The surface in play is a patch of the bacterial large ribosomal subunit protein uL22, where an antibody Fv covers the end of a helix, the loop that follows it, and strands near the N-terminus. These structures and binding outcomes are all predictions, with no experimental measurements behind them.

Target: MQARAVARYVPLAARKANIVAALVRNKKVENALEVLKFTNKAGATFIEKLMRSALANANQMPDINIDNLYVKEIHVGNGPIRYWARYRGRLHVNRIRRRRCHIKIILDDGGAD

Starting Fv: VH: QVQLVQSGAEVKKPGSSVKVSCKASGGSISNFAVSWVRQAPGQGLEWMGWISAKYGKINYAQKFQGRVIITADESSNTAYMELNSLKSEDTAVYYCAKISYYRDPYRSYNYSYYLDIWGQGTMVTVSS VL: DIVLTQTPLSLPVSLGDQASISCRSSQSVDDYDDEPSVHWYLQKPGQSPKLLIYKNSNRASGVPDRFSGSGSGTDFTLKISRVEAEDLGVYFCSQFSPDGRFTFGAGTKLELK

In silico complex, binder last:
């Protein structure tokens, strides 16, 4: 049985999200959450929140085994580019390309479907 | 074939409780979750809650939270629904049903849950 | 909370007519991987509900091919190509939400003119 969650418009470039996604792919959720807790990379908080959302979704499914869940798939897609600028002479106008991504996680309980 | 056989009709007074049984045969409640649905006379279907005995999971509809207790006894292959503090509005036929799912063979995460086998129903009448 | 709106609430027909019953979900599709689905039940007079169609278009065992289901997104339809006397009763659509809850439409009574 599988459970999923999606985060859209995550304020993180897809490349940066994929670095953290690779750290947790194929890990049991319990172990993956430990890896994320001690990861000093920009994507760790977002992917942890997403993984906890997928766990909550799994808990609402009658036939899924929560105790055996692992990260079977984690997919990162590009989101819209967002510019952020400040005006009125207080700061430099600094045009930063702020990339966003979409992240999908799929948890699997290892059961025969 | 899985079959669900429910306990017989009951007449209750306001403020009392009712406990309806749902015995499975041809399959084990250790392998499927059981849902409870009621239908007031001349009305539609109203979901009450479900239990997964295998994984120790229970979910109640918000309307019944605090008044309904759903349990399962794997040794007798029987699920139970108890409704407390009965009111005349609780007069209905109470059904148990087997939860089943469809898994898309091309999207292994895409499950659809539905009620494939229903018990015969148990009429519960609440009258003064 | 999902609301399923069935139309019509009453559908008078003659035997041999084509019948069409609509179910609209308040659940929005927010992901191109996410395909909400409905299930259809028939309750004949004096009987328990019986599964008719699952996951939009799949006929349950023993359901004649004159029954067909379709739809996507928030709009779903059940069609009967030629109504027979055994098809009379109340039709319900249903969904299972991500919150782990079943929801039913109000029902459509298929009855003779």
């Amino acid at each position: 049985m599988q459970a999923r969650a999606v985060a859209r418009y995550v304020p993180l470039a897809a490349r940066k999200a994929n670095i953290v996604a690779a750290l947790v792919r194929n890990k049991k959720v319990e172990n993956a959450l430990e890896v994320l807790k001690f990861t000093n990379k920009a994507g760790a908080t977002f992917i942890e929140k997403l993984m906890r959302s997928a766990l909550a979704n799994a808990n609402q499914m009658p036939d899924i085994n929560i105790d055996n869940l692992y990260v079977k798939e984690i997919h990162v897609g590009n989101g819209p580019i967002r510019y952020w600028a400040r005006y009125r002479g207080r700061l430099h106008v600094n045009r930063i390309r702020r990339r966003r991504c979409h992240i999908k996680i799929i948890l699997d309980d290892g059961g025969a479907d | 074939q899985v079959q669900l056989v429910q306990s017989g009709a009951e007449v209750k007074k306001p403020g009392s409780s009712v406990k309806v049984s749902c015995k499975a045969s041809g399959g084990s409640i250790s392998n499927f979750a059981v849902s409870w649905v009621r239908q007031a006379p001349g009305q539609g279907l109203e979901w009450m809650g479900w239990i997964s005995a295998k994984y120790g999971k229970i979910n109640y509809a918000q309307k019944f939270q605090g008044r309904v207790i759903i349990t399962a006894d794997e040794s007798s292959n029987t699920a139970y629904m108890e409704l407390n503090s009965l009111k005349s509005e609780d007069t209905a036929v109470y059904y148990c049903a087997k939860i089943s799912y469809y898994r898309d063979p091309y999207r292994s995460y895409n499950y659809s849950y539905y009620l494939d086998i229903w018990g015969q129903g148990t009429m519960v009448t609440v009258s003064s | 909370d999902i609301v399923l709106t069935q139309t019509p609430l009453s559908l008078p027909v003659s035997l041999g007519d084509q019948a069409s019953i609509s179910c609209r979900s308040s659940q929005s599709v927010d992901d191109y991987d996410d395909e909400p689905s409905v299930h259809w039940y028939l309750q004949k007079p004096g009987q328990s509900p019986k599964l008719l169609i699952y996951k939009n278009s799949n006929r349950a065992s023993g359901v004649p091919d004159r029954f067909s289901g379709s739809g996507s997104g928030t709009d779903f339809t059940l069609k009967i190509s030629r109504v027979e006397a055994e098809d009379l009763g109340v039709y319900f659509c249903s969904q299972f939400s991500p919150d782990g809850r079943f929801t039913f439409g109000a029902g459509t009574k298929l009855e003779l003119k």

Numbering is sequential along each chain. Binder residues are marked heavy-chain or light-chain, and unmarked residues belong to the target. Each mutant is built from and compared with the working design, the best so far.

## Mutant 1

Problem: Is binding preserved in the heavy-chain Y55R/K57I mutant?

Solution: No, predicted binding is greatly reduced. In CDR-H2, heavy-chain Y55 rests against D63, I64 and N65, while heavy-chain K57 hydrogen-bonds to the backbone of A58, M61 and I64. Isoleucine cannot donate those bonds, and arginine lacks the ring. The mutant cannot be placed reliably, and either replacement could be responsible.

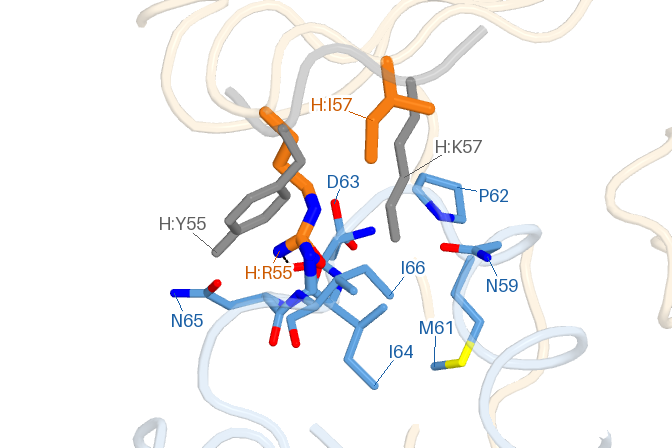
Heavy-chain Y55R/K57I near target M61 to I66, with old side chains gray, new ones orange and target residues blue. Dashes in these pictures mark polar contacts in a single prediction; the text follows the consensus of the predictions, so the two can differ.

## Mutant 2

Problem: Explain what light-chain D33G does to binding.

Solution: It leaves predicted binding about unchanged. The CDR-L1 aspartate forms a salt bridge with K104, whereas glycine makes no lasting contact. The bridge seems dispensable, as exposed ion pairs often are. The starting design stays.

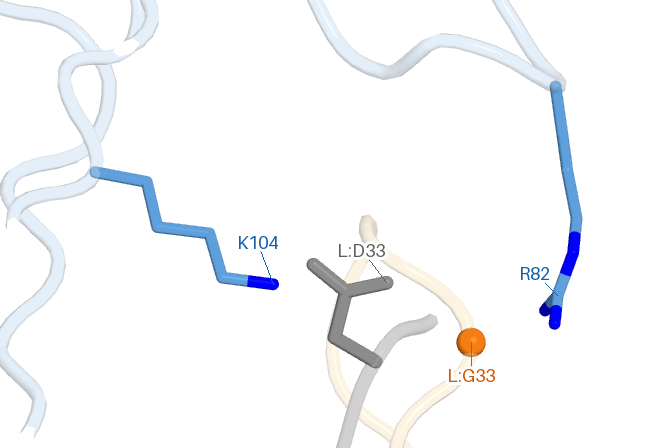
Light-chain D33G with target R82 and K104.

## Mutant 3

Problem: Would swapping the working design for light-chain D33Y/G100L improve our hit?

Solution: No, it is a predicted setback. The tyrosine gives up the K104 salt bridge and only grazes R4. In CDR-L3, leucine lies against N57 and Q60, where glycine just brushed Q60. Elsewhere, heavy-chain R103 loses its salt bridge with D113, and light-chain F96 leaves P62. The added bulk may disturb these neighbours.

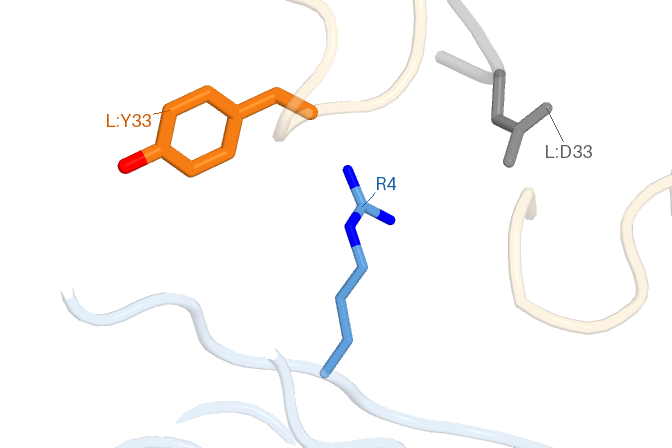
Light-chain D33Y with target R4, the old binder laid onto the new pose.

## Mutant 4

Problem: How does heavy-chain S52N affect the thermodynamic favourability of binding?

Solution: It is predicted to go up. Both serine and asparagine at this CDR-H2 position hydrogen-bond to the P62 backbone, but the longer amide also bonds to D63, which plausibly explains the gain. This becomes the working design.

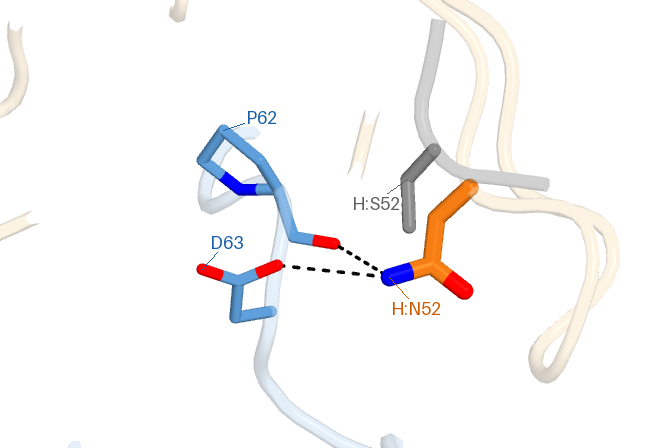
Heavy-chain S52N with target P62 and D63.

## Mutant 5

Problem: What verdict would you give heavy-chain Y109W with light-chain G100L?

Solution: Unfavourable; predicted binding falls sharply. In CDR-H3, tryptophan keeps the tyrosine's packing on R4 and I106, but meets Q2 through a backbone hydrogen bond instead of packing. The leucine presses on Q60, and heavy-chain R103 again loses its D113 salt bridge. Light-chain G100L recurs from mutant 3, making it a suspect, though it is never tested alone.

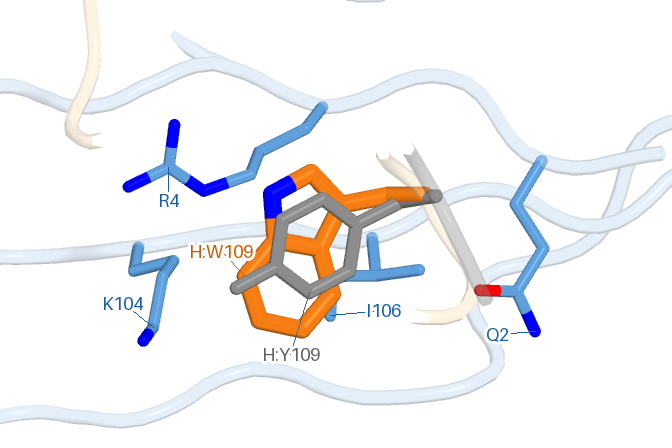
Heavy-chain Y109W with target Q2, R4, K104 and I106.

## Mutant 6

Problem: Is heavy-chain S108P an upgrade?

Solution: No, more of a sidegrade in the prediction. This CDR-H3 serine hydrogen-bonds to Q2, and proline nestles against Q2 instead. Either contact seems adequate, and the working design stands.

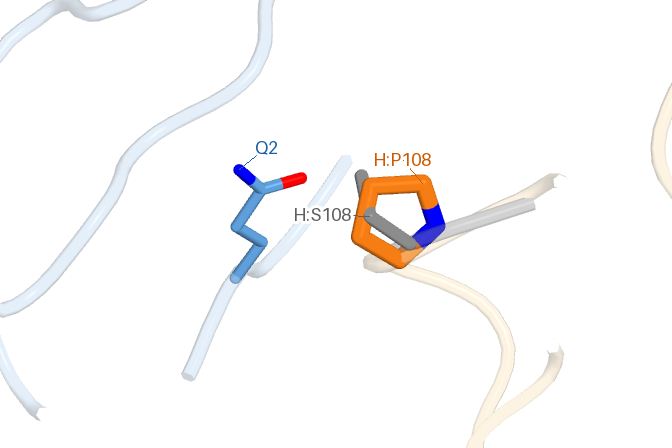
Heavy-chain S108P with target Q2.

## Mutant 7

Problem: Is binding preserved in the heavy-chain I99V/Y113F mutant?

Solution: Preserved and improved, by prediction. Both CDR-H3 residues originally lean on P62. Now the pose shifts: valine just reaches Q60, while phenylalanine settles against N57, Q60 and M61. Heavy-chain A33 gains Q60, heavy-chain W50 moves from P62 to N59, and heavy-chain N52 trades its bonds with P62 and D63 for one to the N59 backbone.

Trimming a methyl and a hydroxyl may let the binder sit better against the helix end, though neither replacement can be credited alone. Both enter the working design.

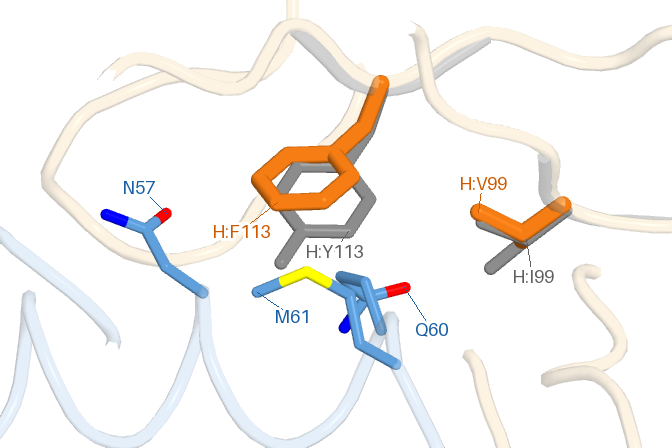
Heavy-chain I99V/Y113F with target N57, Q60 and M61, the old binder laid onto the new pose.

## Mutant 8

Problem: Explain what heavy-chain Y55S with light-chain D33G does to binding.

Solution: It severely impairs predicted binding. The tyrosine now spans N65, I66 and D67, a surface too broad for serine, while the aspartate only skims R4 and K104. No dependable pose emerges. Since light-chain D33G was neutral earlier, the missing ring is the likelier cause.

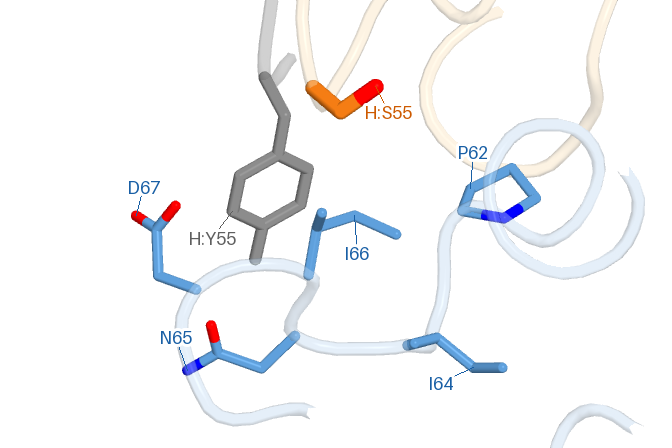
Heavy-chain Y55S with target P62 and I64 to D67.

## Mutant 9

Problem: Would swapping the working design for heavy-chain S100G with light-chain D33G improve our hit?

Solution: Yes, a predicted improvement. Heavy-chain position 100 in CDR-H3 has no stable target contact before or after, and the light-chain glycine drops faint contacts with R4 and K104. Light-chain Y32 gains packing on R8, while heavy-chain N52 loses packing on N59 and heavy-chain Y109 loses a hydrogen bond to Q2. The glycines may let the loops relax, but the contacts do not clearly explain the gain. Both are carried forward.

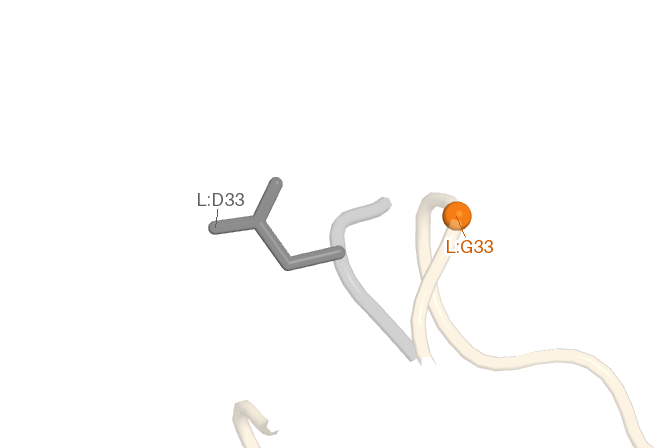
Light-chain D33G, the old binder laid onto the new pose, with no target residue close enough to draw.

## Mutant 10

Problem: How does heavy-chain K57R/N110S affect the thermodynamic favourability of binding?

Solution: It is predicted to drop steeply. Arginine retains the lysine's packing on N59 and I66 and adds hydrogen bonds to the backbone of N59, M61 and P62. In CDR-H3, however, serine loses the asparagine's contact with R4. Heavy-chain N52 also leaves P62, light-chain Y32 leaves R8, and light-chain F96 leaves N57. The new bonds apparently cannot offset these scattered losses.

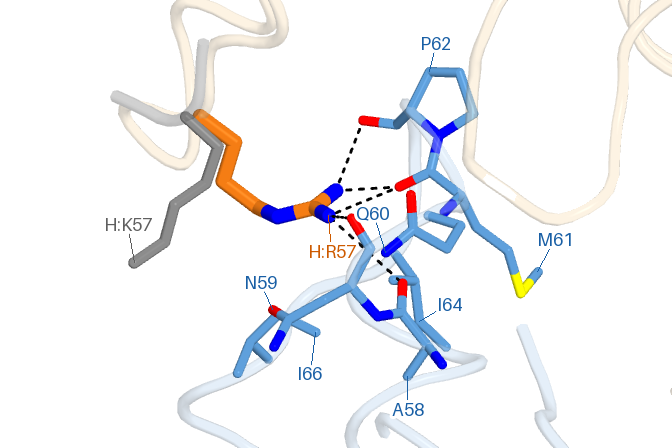
Heavy-chain K57R with target A58 to P62, I64 and I66, the old binder laid onto the new pose.

## Mutant 11

Problem: What verdict would you give light-chain D31N/P98A?

Solution: Strongly unfavourable; predicted binding goes down. Neither residue at light-chain position 31 holds a target contact. In CDR-L3, the proline's backbone hydrogen-bonds to S53, whereas alanine merely brushes Q60. The pose slides back toward the earlier arrangement, with heavy-chain W50 and N52 returning from N59 to P62. Proline's rigidity may support the newer pose, although the lost charge could also matter.

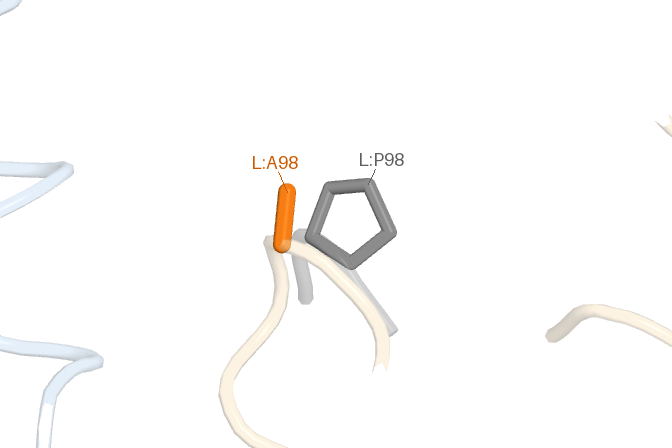
Light-chain P98A, the old binder laid onto the new pose, with no target residue close enough to draw.

## Mutant 12

Problem: Is heavy-chain S108P with light-chain V29T an upgrade?

Solution: No, it is predicted to be a sidegrade. Neither original residue engages the target steadily; proline grazes R4 and threonine grazes Y9. Light-chain D31 and G33 gain backbone hydrogen bonds with R8 and V6, respectively, but light-chain Y32 exchanges V6 and R8 for K49, and light-chain F96 loses N57. Gains and losses seem to cancel, and the mutant is set aside.

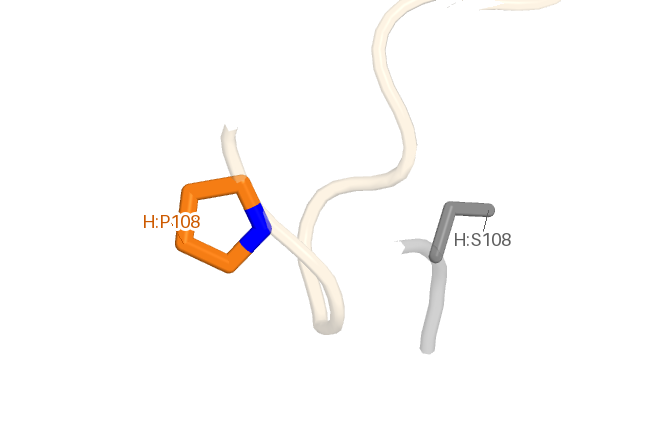
Heavy-chain S108P, the old binder laid onto the new pose, with no target residue close enough to draw.

## Mutant 13

Problem: Is binding preserved in the heavy-chain Y101K/Y111S mutant?

Solution: No, predicted binding is much reduced. In CDR-H3, heavy-chain Y101 covers M1 and M61, and heavy-chain Y111 also covers M61. Lysine instead forms a salt bridge with D63, and serine hardly reaches the methionines. The pose shifts, with heavy-chain W50 moving back to P62. An ion pair is probably poor compensation for two rings against nonpolar side chains.

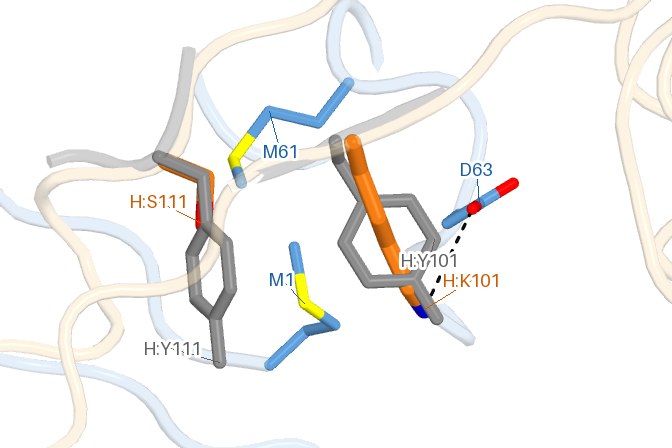
Heavy-chain Y101K/Y111S with target M1, M61 and D63, the old binder laid onto the new pose.

## Mutant 14

Problem: Explain what heavy-chain Y55S with light-chain F96G does to binding.

Solution: It badly impairs predicted binding. The tyrosine lies along I64 to D67, and the CDR-L3 phenylalanine rests on A56, N57 and Q60. Without both rings, the binder finds no convincing placement. Heavy-chain Y55S also features in mutant 8, so the cost of losing the phenylalanine remains unclear.

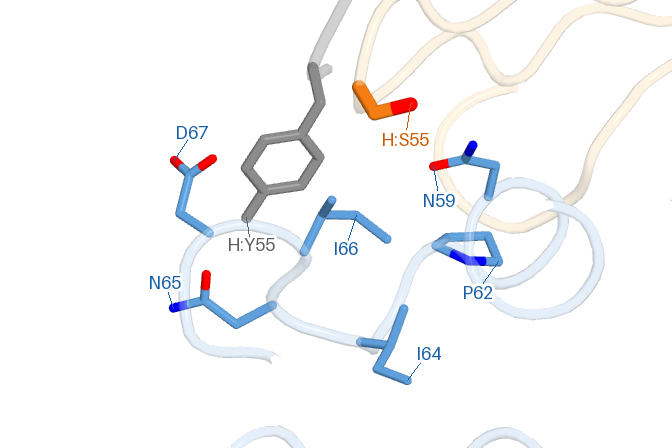
Heavy-chain Y55S with target N59, P62 and I64 to D67.

## Mutant 15

Problem: Would swapping the working design for heavy-chain Y55K/Y101F improve our hit?

Solution: No, it is a large predicted setback. Lysine replaces the ring lying along I64 to D67, while phenylalanine only removes the hydroxyl from the ring on M1 and M61. The pose is again uncertain. The lysine is the more probable cause, as every mutant lacking heavy-chain Y55 behaves this way, though each carries a second replacement.

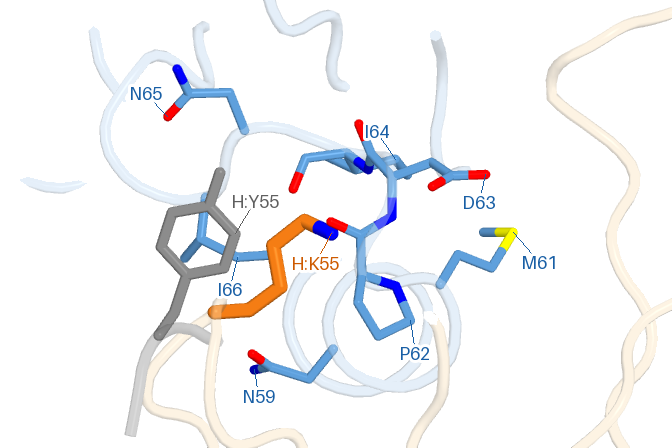
Heavy-chain Y55K with target N59 and M61 to I66, the mutant laid onto the earlier design's pose.

## What the target wants

The best design is mutant 9, carrying heavy-chain S52N/I99V/S100G/Y113F and light-chain D33G. Its modelled interface is confident, and its predicted binding is far better than the starting design's.

Final Fv: VH: QVQLVQSGAEVKKPGSSVKVSCKASGGSISNFAVSWVRQAPGQGLEWMGWINAKYGKINYAQKFQGRVIITADESSNTAYMELNSLKSEDTAVYYCAKVGYYRDPYRSYNYSFYLDIWGQGTMVTVSS VL: DIVLTQTPLSLPVSLGDQASISCRSSQSVDDYGDEPSVHWYLQKPGQSPKLLIYKNSNRASGVPDRFSGSGSGTDFTLKISRVEAEDLGVYFCSQFSPDGRFTFGAGTKLELK

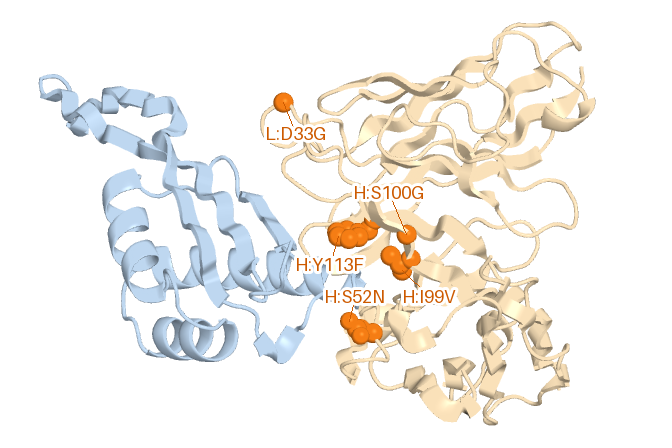
The whole final complex, with the target pale blue, the binder pale orange and side chains that differ from the start as orange spheres.

The predictions favour broad aromatic coverage. Heavy-chain Y55 lies along I64 to D67, and heavy-chain Y101 and Y111 cover the methionine patch. Heavy-chain W50 and F113 and light-chain F96 surround the helix end at Q60, while heavy-chain Y109 and light-chain Y32 cover the strands around V6 and K104.

Around these rings, the predictions favour asparagine at heavy-chain 52 bonding to the target backbone, lysine at heavy-chain 57 against N59 and I66, and proline at light-chain 98 beside S53. They also favour the compact pairing of heavy-chain V99 and F113, and glycines at heavy-chain 100 and light-chain 33.

On this evidence, mostly from paired replacements, avoid exchanging the interface rings for small or charged side chains, adding bulk at light-chain 100, or giving up packing for an extra salt bridge or hydrogen bond.